The target was the four helix bundle protein from Candidatus Peregrinibacteria.

Target sequence: MAFASFEDIEAWKEARSLMRLVRKFTKRAVAKKDWAWADQISRATVSIMANIAEGNDATTNPEFIMFLGYAKRSAAEVRSLLYPGLDDGYVLEKEFEEASAMTKKIGAQLAKLMRYLHEHTKPNRIGTSKPATPLPSYQATNISCN

Starting minibinder sequence: HPISYEEAKSLWMEAWELFDELEALLDRYEEEEEEARREAEEDEEDEDEDEEEFLEELRRANRRRIRRIRRIMRALLKIIDELDELMDQ

All structures and binding effects described here were predicted by computation, and none was measured in a laboratory.

## Mutant 1

There was reason to expect that p.Tyr5Glu, p.Asp20Glu and p.Leu26Met together made binding stronger than in the starting design. All lay in the binder's first helix. Glu5 added a salt bridge to target Lys33, the longer Glu20 lay against target Arg23 while keeping its salt bridge, and Met26 extended its packing beyond target Trp12 and Arg16 to Met49. Any of these could have helped. This mutant became the reference, the design on which further mutations were made.

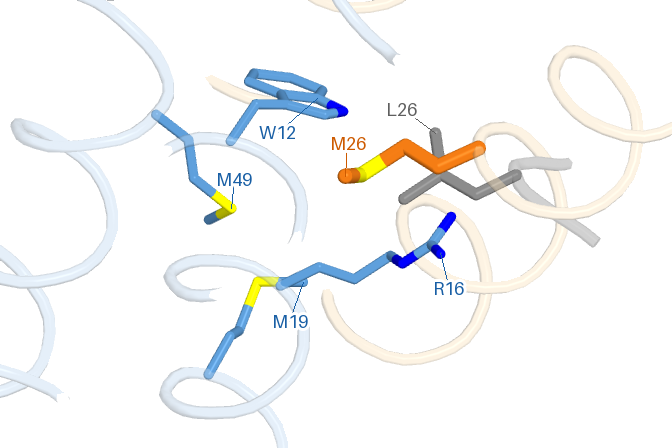
The p.Leu26Met site with target Trp12, Arg16, Met19 and Met49, showing the old side chain in gray, the new in orange and target residues in blue. Dashes in these pictures mark polar contacts in a single prediction; the discussion ignores those that don't recur across predictions.

## Mutant 2

The p.Leu76Ile and p.Leu77Phe variant probably bound more strongly, according to the prediction. In the second helix, position 76 only grazed target Val46 before and after. Phe77 kept the leucine's contact with Val46 and also reached target Ala50, plausibly covering more nonpolar surface. Both mutations were kept.

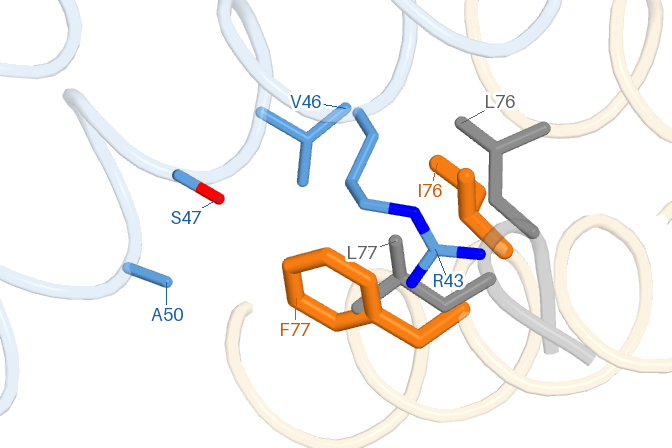
Mutations p.Leu77Phe and p.Leu76Ile with target Arg43, Val46, Ser47 and Ala50.

## Mutant 3

In silico, p.Ile80Leu raised affinity for the target. This second-helix residue still rested on target Ser42 and Arg43, but now also met Asp39 and made a backbone hydrogen bond with Arg43. Leucine branches farther from the backbone, which may have fitted better, although binder Trp12 lost touch with target Ser42. The mutation was carried forward.

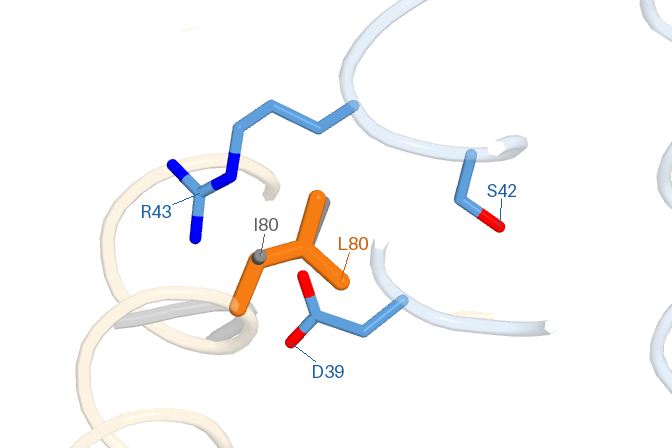
Mutation p.Ile80Leu with target Asp39, Ser42 and Arg43.

## Mutant 4

Our model suggested that p.Phe19Val with p.Glu33Tyr greatly hindered recognition of the target. In the first helix, Phe19 had spanned target Met19, Arg23, Ser42 and Val46, whereas the small valine merely brushed Arg23. Tyr33 replaced a like-charge approach to target Asp8 with a hydrogen bond but left target Phe3. The lost ring seemed the likelier cause, and neither mutation was kept.

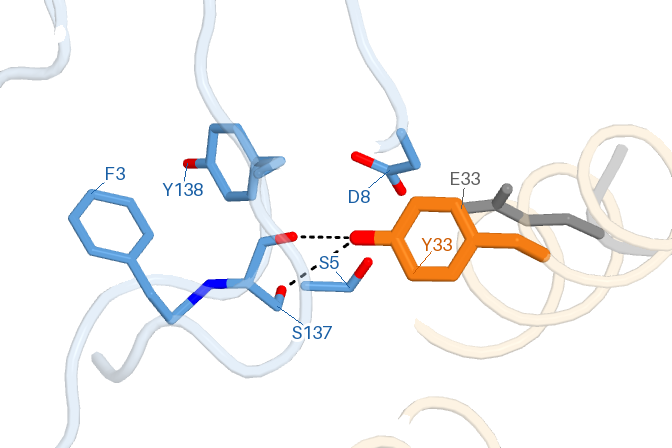
Mutation p.Glu33Tyr with target Phe3, Ser5 and Asp8.

## Mutant 5

There was reason to expect that p.Glu20Asp, p.Phe77Ile and p.Asp81Ser left binding about as strong as before. Asp20 retained the salt bridge to target Arg23, and Ile77 stayed on target Val46 while trading Arg43 for Ser137. Ser81 gave up a salt bridge to Arg43. New packing by binder Lys9 and Trp12 may have offset the losses. The reference was unchanged.

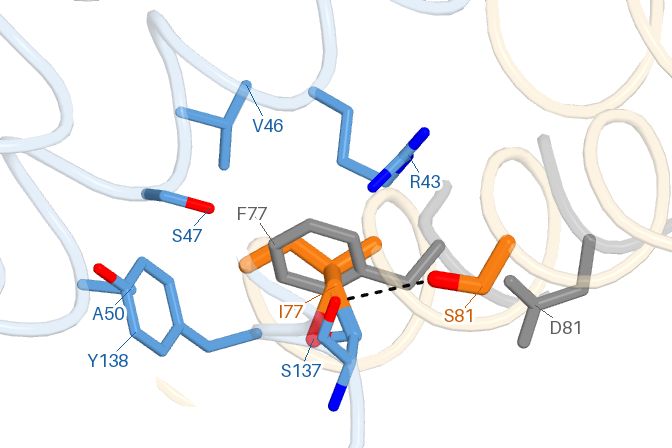
Mutations p.Phe77Ile and p.Asp81Ser with target Arg43, Val46 and Ser137.

## Mutant 6

The variant with p.Glu20Trp, p.Leu22Tyr and p.Leu55Gly was predicted to bind far less strongly. Glu20 had paired with target Arg23, Leu22 had rested on Met19, and Leu55 on Ala2. The mutant could not be placed reliably, so its contacts were unknown. Lost charge, crowding or a helix loosened by glycine were all possible causes. It was dropped.

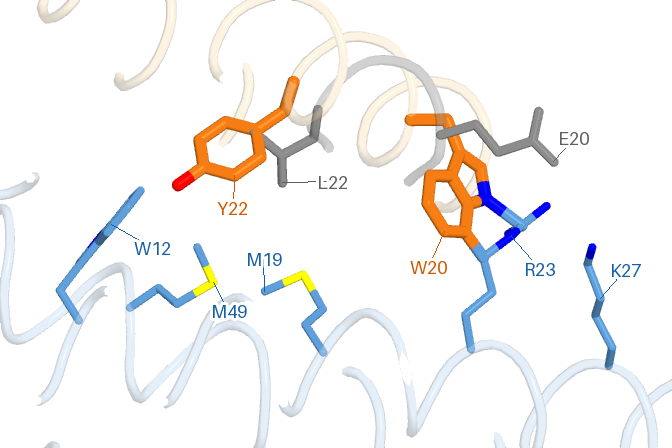
Mutations p.Glu20Trp and p.Leu22Tyr with target Trp12, Met19 and Arg23.

## Mutant 7

In silico, p.Trp16Asp with p.Glu34Tyr raised affinity. The first-helix Trp16 had lain across target Arg23, Lys27 and Val30 and hydrogen bonded to Thr26. Asp16 exchanged this for a salt bridge to Arg23, suggesting that an acid suited this basic patch. Binder Glu23 switched a salt bridge from target Arg23 to Arg16, and binder Asn62 gained a hydrogen bond to the backbone of target Ala4. Position 34 made no lasting contact either way, though an indirect effect remained possible. Both mutations entered the reference.

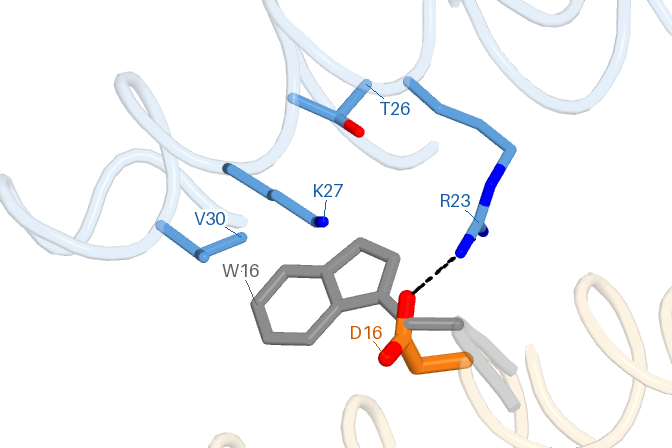
Mutation p.Trp16Asp with target Arg23, Thr26, Lys27 and Val30.

## Mutant 8

Our model suggested that p.Glu30Val severely hindered recognition. Despite lying near the like-charged target Glu7, this first-helix glutamate had formed a salt bridge with target Arg16. Valine could only pack there. Binder Glu23 also lost its bridges to target Arg16 and Arg20, and a new one from binder Asp27 to Arg20 apparently did not compensate. Glu30 was retained.

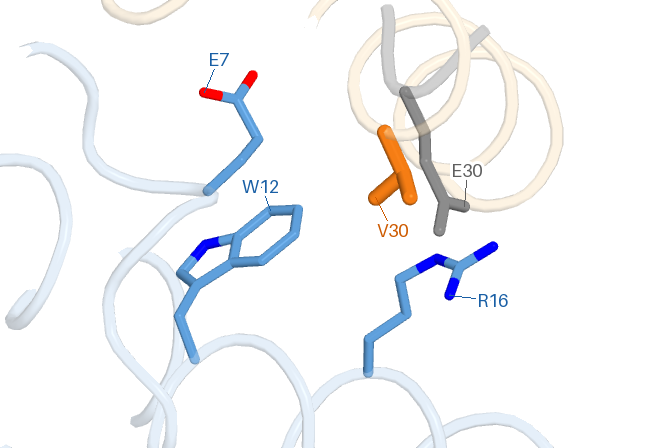
Mutation p.Glu30Val with target Glu7, Trp12 and Arg16.

## Mutant 9

There was reason to expect that p.Arg70Lys made binding neither stronger nor weaker. From the second helix, arginine had bridged target Glu54 and Asp57, while lysine paired only with Glu54. A positive charge near Glu54 seemed sufficient. The reference kept Arg70.

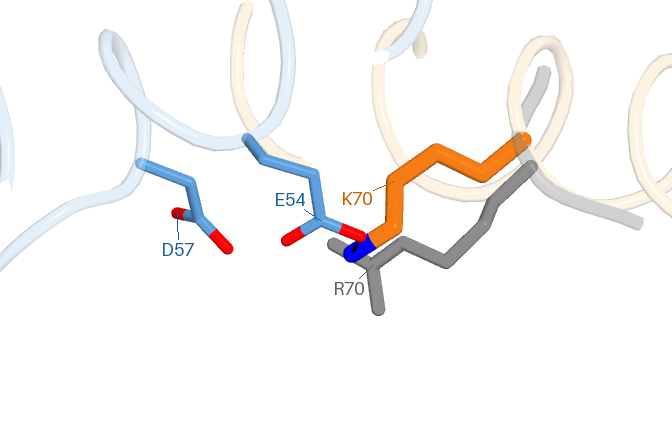
Mutation p.Arg70Lys with target Glu54 and Asp57.

## Mutant 10

The p.Glu33Asn and p.Arg70Lys variant probably bound less strongly, by our calculation. Lys70 behaved as it had alone, which pointed to position 33. The shorter asparagine kept a hydrogen bond to target Ser5 but no longer rested on Glu7, and binder Asn62 lost its bond to target Ala4. Removing the like charge near target Asp8 evidently did not make up for this. The mutant was set aside.

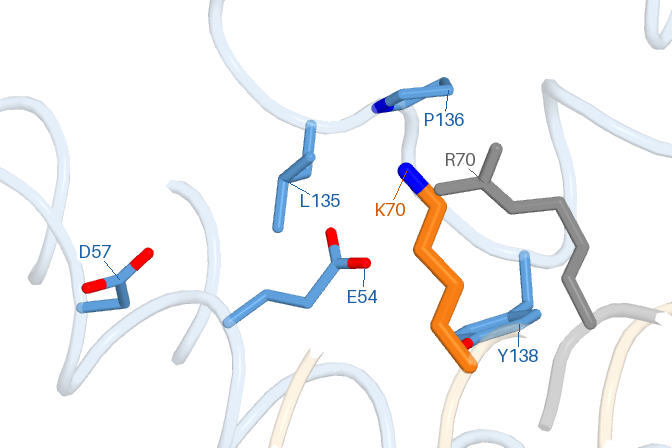
Mutation p.Arg70Lys with target Glu54 and Asp57.

## Mutant 11

In silico, p.Lys9Phe, p.Glu33Asn and p.Ile69Met together lowered affinity. Phe9 lay on target Trp35 as lysine had. Asn33 hydrogen bonded to target Asp8 but left Ser5 and Glu7, while Met69, in the second helix, kept target Phe6 and lost Trp12. The bond from binder Asn62 to target Ala4 disappeared again. The effects could not be separated, and no mutation was kept.

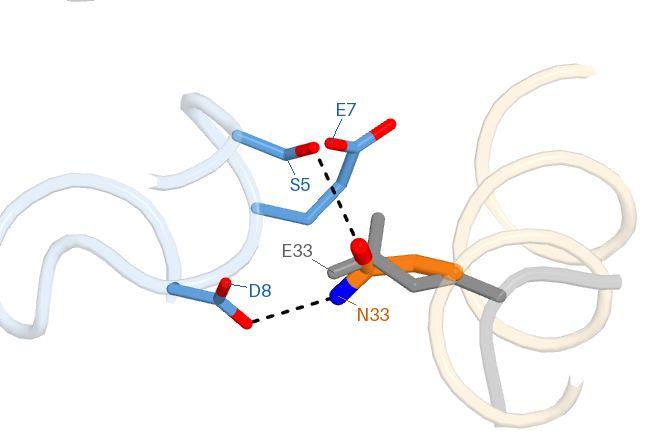
Mutation p.Glu33Asn with target Ser5, Glu7 and Asp8.

## Mutant 12

Our model suggested that p.Leu22Trp with p.Leu83His strongly hindered recognition. The leucines had covered target Met19 and Trp35, respectively, and no dependable binding arrangement emerged without them. As in mutant 6, a large ring at position 22 may have been too bulky, but the more polar histidine could also have been responsible. Both leucines stayed.

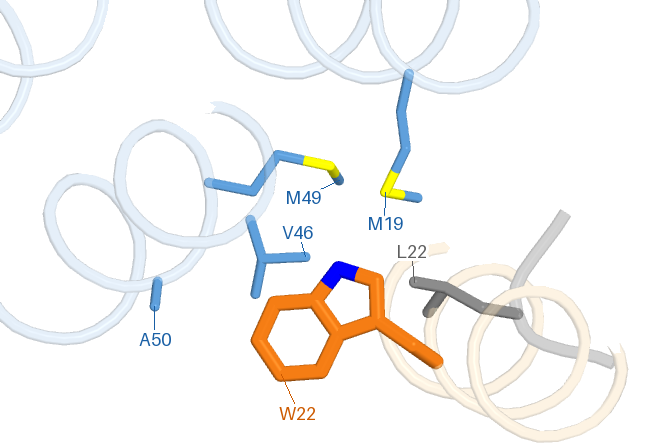
Mutation p.Leu22Trp with target Met19, Val46, Met49 and Ala50.

## Mutant 13

There was reason to expect that p.Lys9Ala, p.Tyr29Phe and p.Glu33Gln made binding weaker. Ala9 still touched target Trp35, and position 29 remained marginal. Gln33 held target Ser5 but left Glu7, and binder Asn62 again released target Ala4. This recurring pattern hinted that Glu33 helped seat the binder against the target's N-terminal segment. The reference stood.

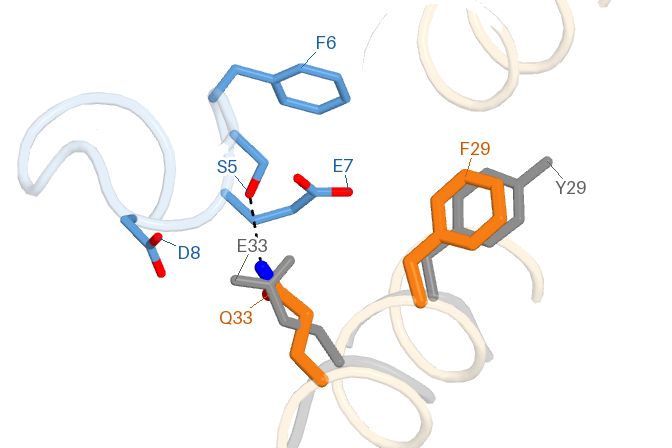
Mutations p.Glu33Gln and p.Tyr29Phe with target Ser5, Phe6, Glu7 and Asp8.

## Mutant 14

The p.Lys9Phe and p.Glu30Val variant was predicted to bind much less strongly. Phe9 simply took over the contact with target Trp35. The salt bridges from binder positions 23 and 30 vanished as in mutant 8, so the valine seemed enough to explain the loss. Neither mutation was adopted.

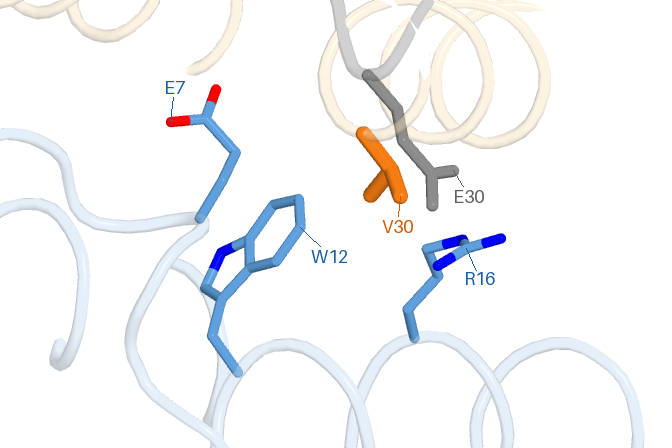
Mutation p.Glu30Val with target Glu7, Trp12 and Arg16.

## Mutant 15

In silico, p.Phe19Met with p.Arg37Phe lowered affinity. The new methionine kept target Met19, Ser42 and Val46 but missed Arg23. Phe37 could not replace the arginine's salt bridge to target Asp8, and binder Asn62 lost its bonds to the backbone of target Ala4 and Phe6. Either mutation could have contributed, and both were discarded.

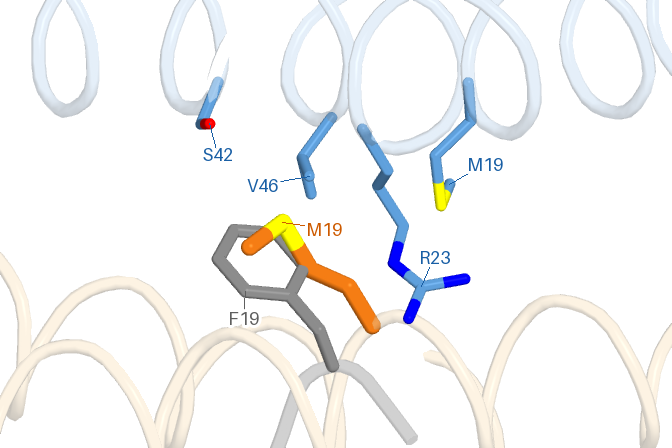
Mutation p.Phe19Met with target Met19, Arg23, Ser42 and Val46.

## Mutant 16

Our model suggested that p.Phe19Met alone hindered recognition. Methionine reached target Ser42 and Val46 but not Met19 or Arg23. Together with mutant 4, this suggested that the site needed the breadth of a phenyl ring, which neither a flexible chain nor a small branch supplied. Phe19 was retained.

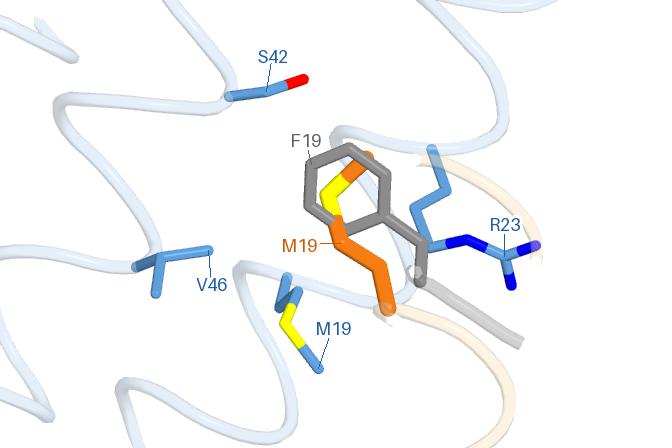
Mutation p.Phe19Met with target Met19, Arg23, Ser42 and Val46.

## The resulting design

Mutant 7 was the best design overall, with a confidently modelled interface and far stronger predicted binding than the starting design. It carried p.Tyr5Glu, p.Trp16Asp, p.Asp20Glu, p.Leu26Met, p.Glu34Tyr, p.Leu76Ile, p.Leu77Phe and p.Ile80Leu.

Final sequence: HPISEEEAKSLWMEADELFEELEALMDRYEEEEYEARREAEEDEEDEDEDEEEFLEELRRANRRRIRRIRRIMRAIFKILDELDELMDQ

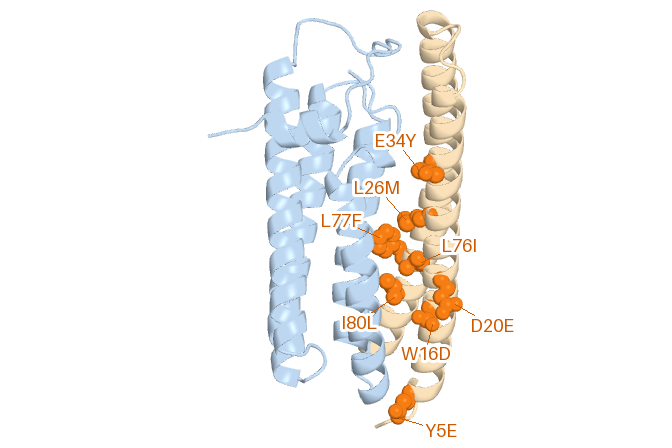
The final complex, with the target in pale blue, the binder in pale orange and side chains that differ from the start as orange spheres.

## What the predictions favored

The predictions favored acids at binder positions 16, 20, 23, 27 and 30, facing target Arg16, Arg20 and Arg23, with the clearest evidence for Glu30. Opposite target Glu54, either arginine or lysine served at position 70.

The nonpolar contacts were best served by phenylalanine at binder position 19 and leucine at 80, both tested singly. Met26 and Phe77 arrived alongside other mutations, and isoleucine at 77 was tolerated in one combination. Binder Trp12 against target Trp35 and Met73 against target Val46, Met49 and Ala50 also carried the interface but were never varied.

The predictions disfavored neutralizing binder Glu30 or replacing Phe19 with a smaller or more flexible side chain. Less certainly, since these changes came only in combinations, they argued against large rings at position 22 and against replacing Glu33. A like charge nearby was not in itself a reason to remove an acid.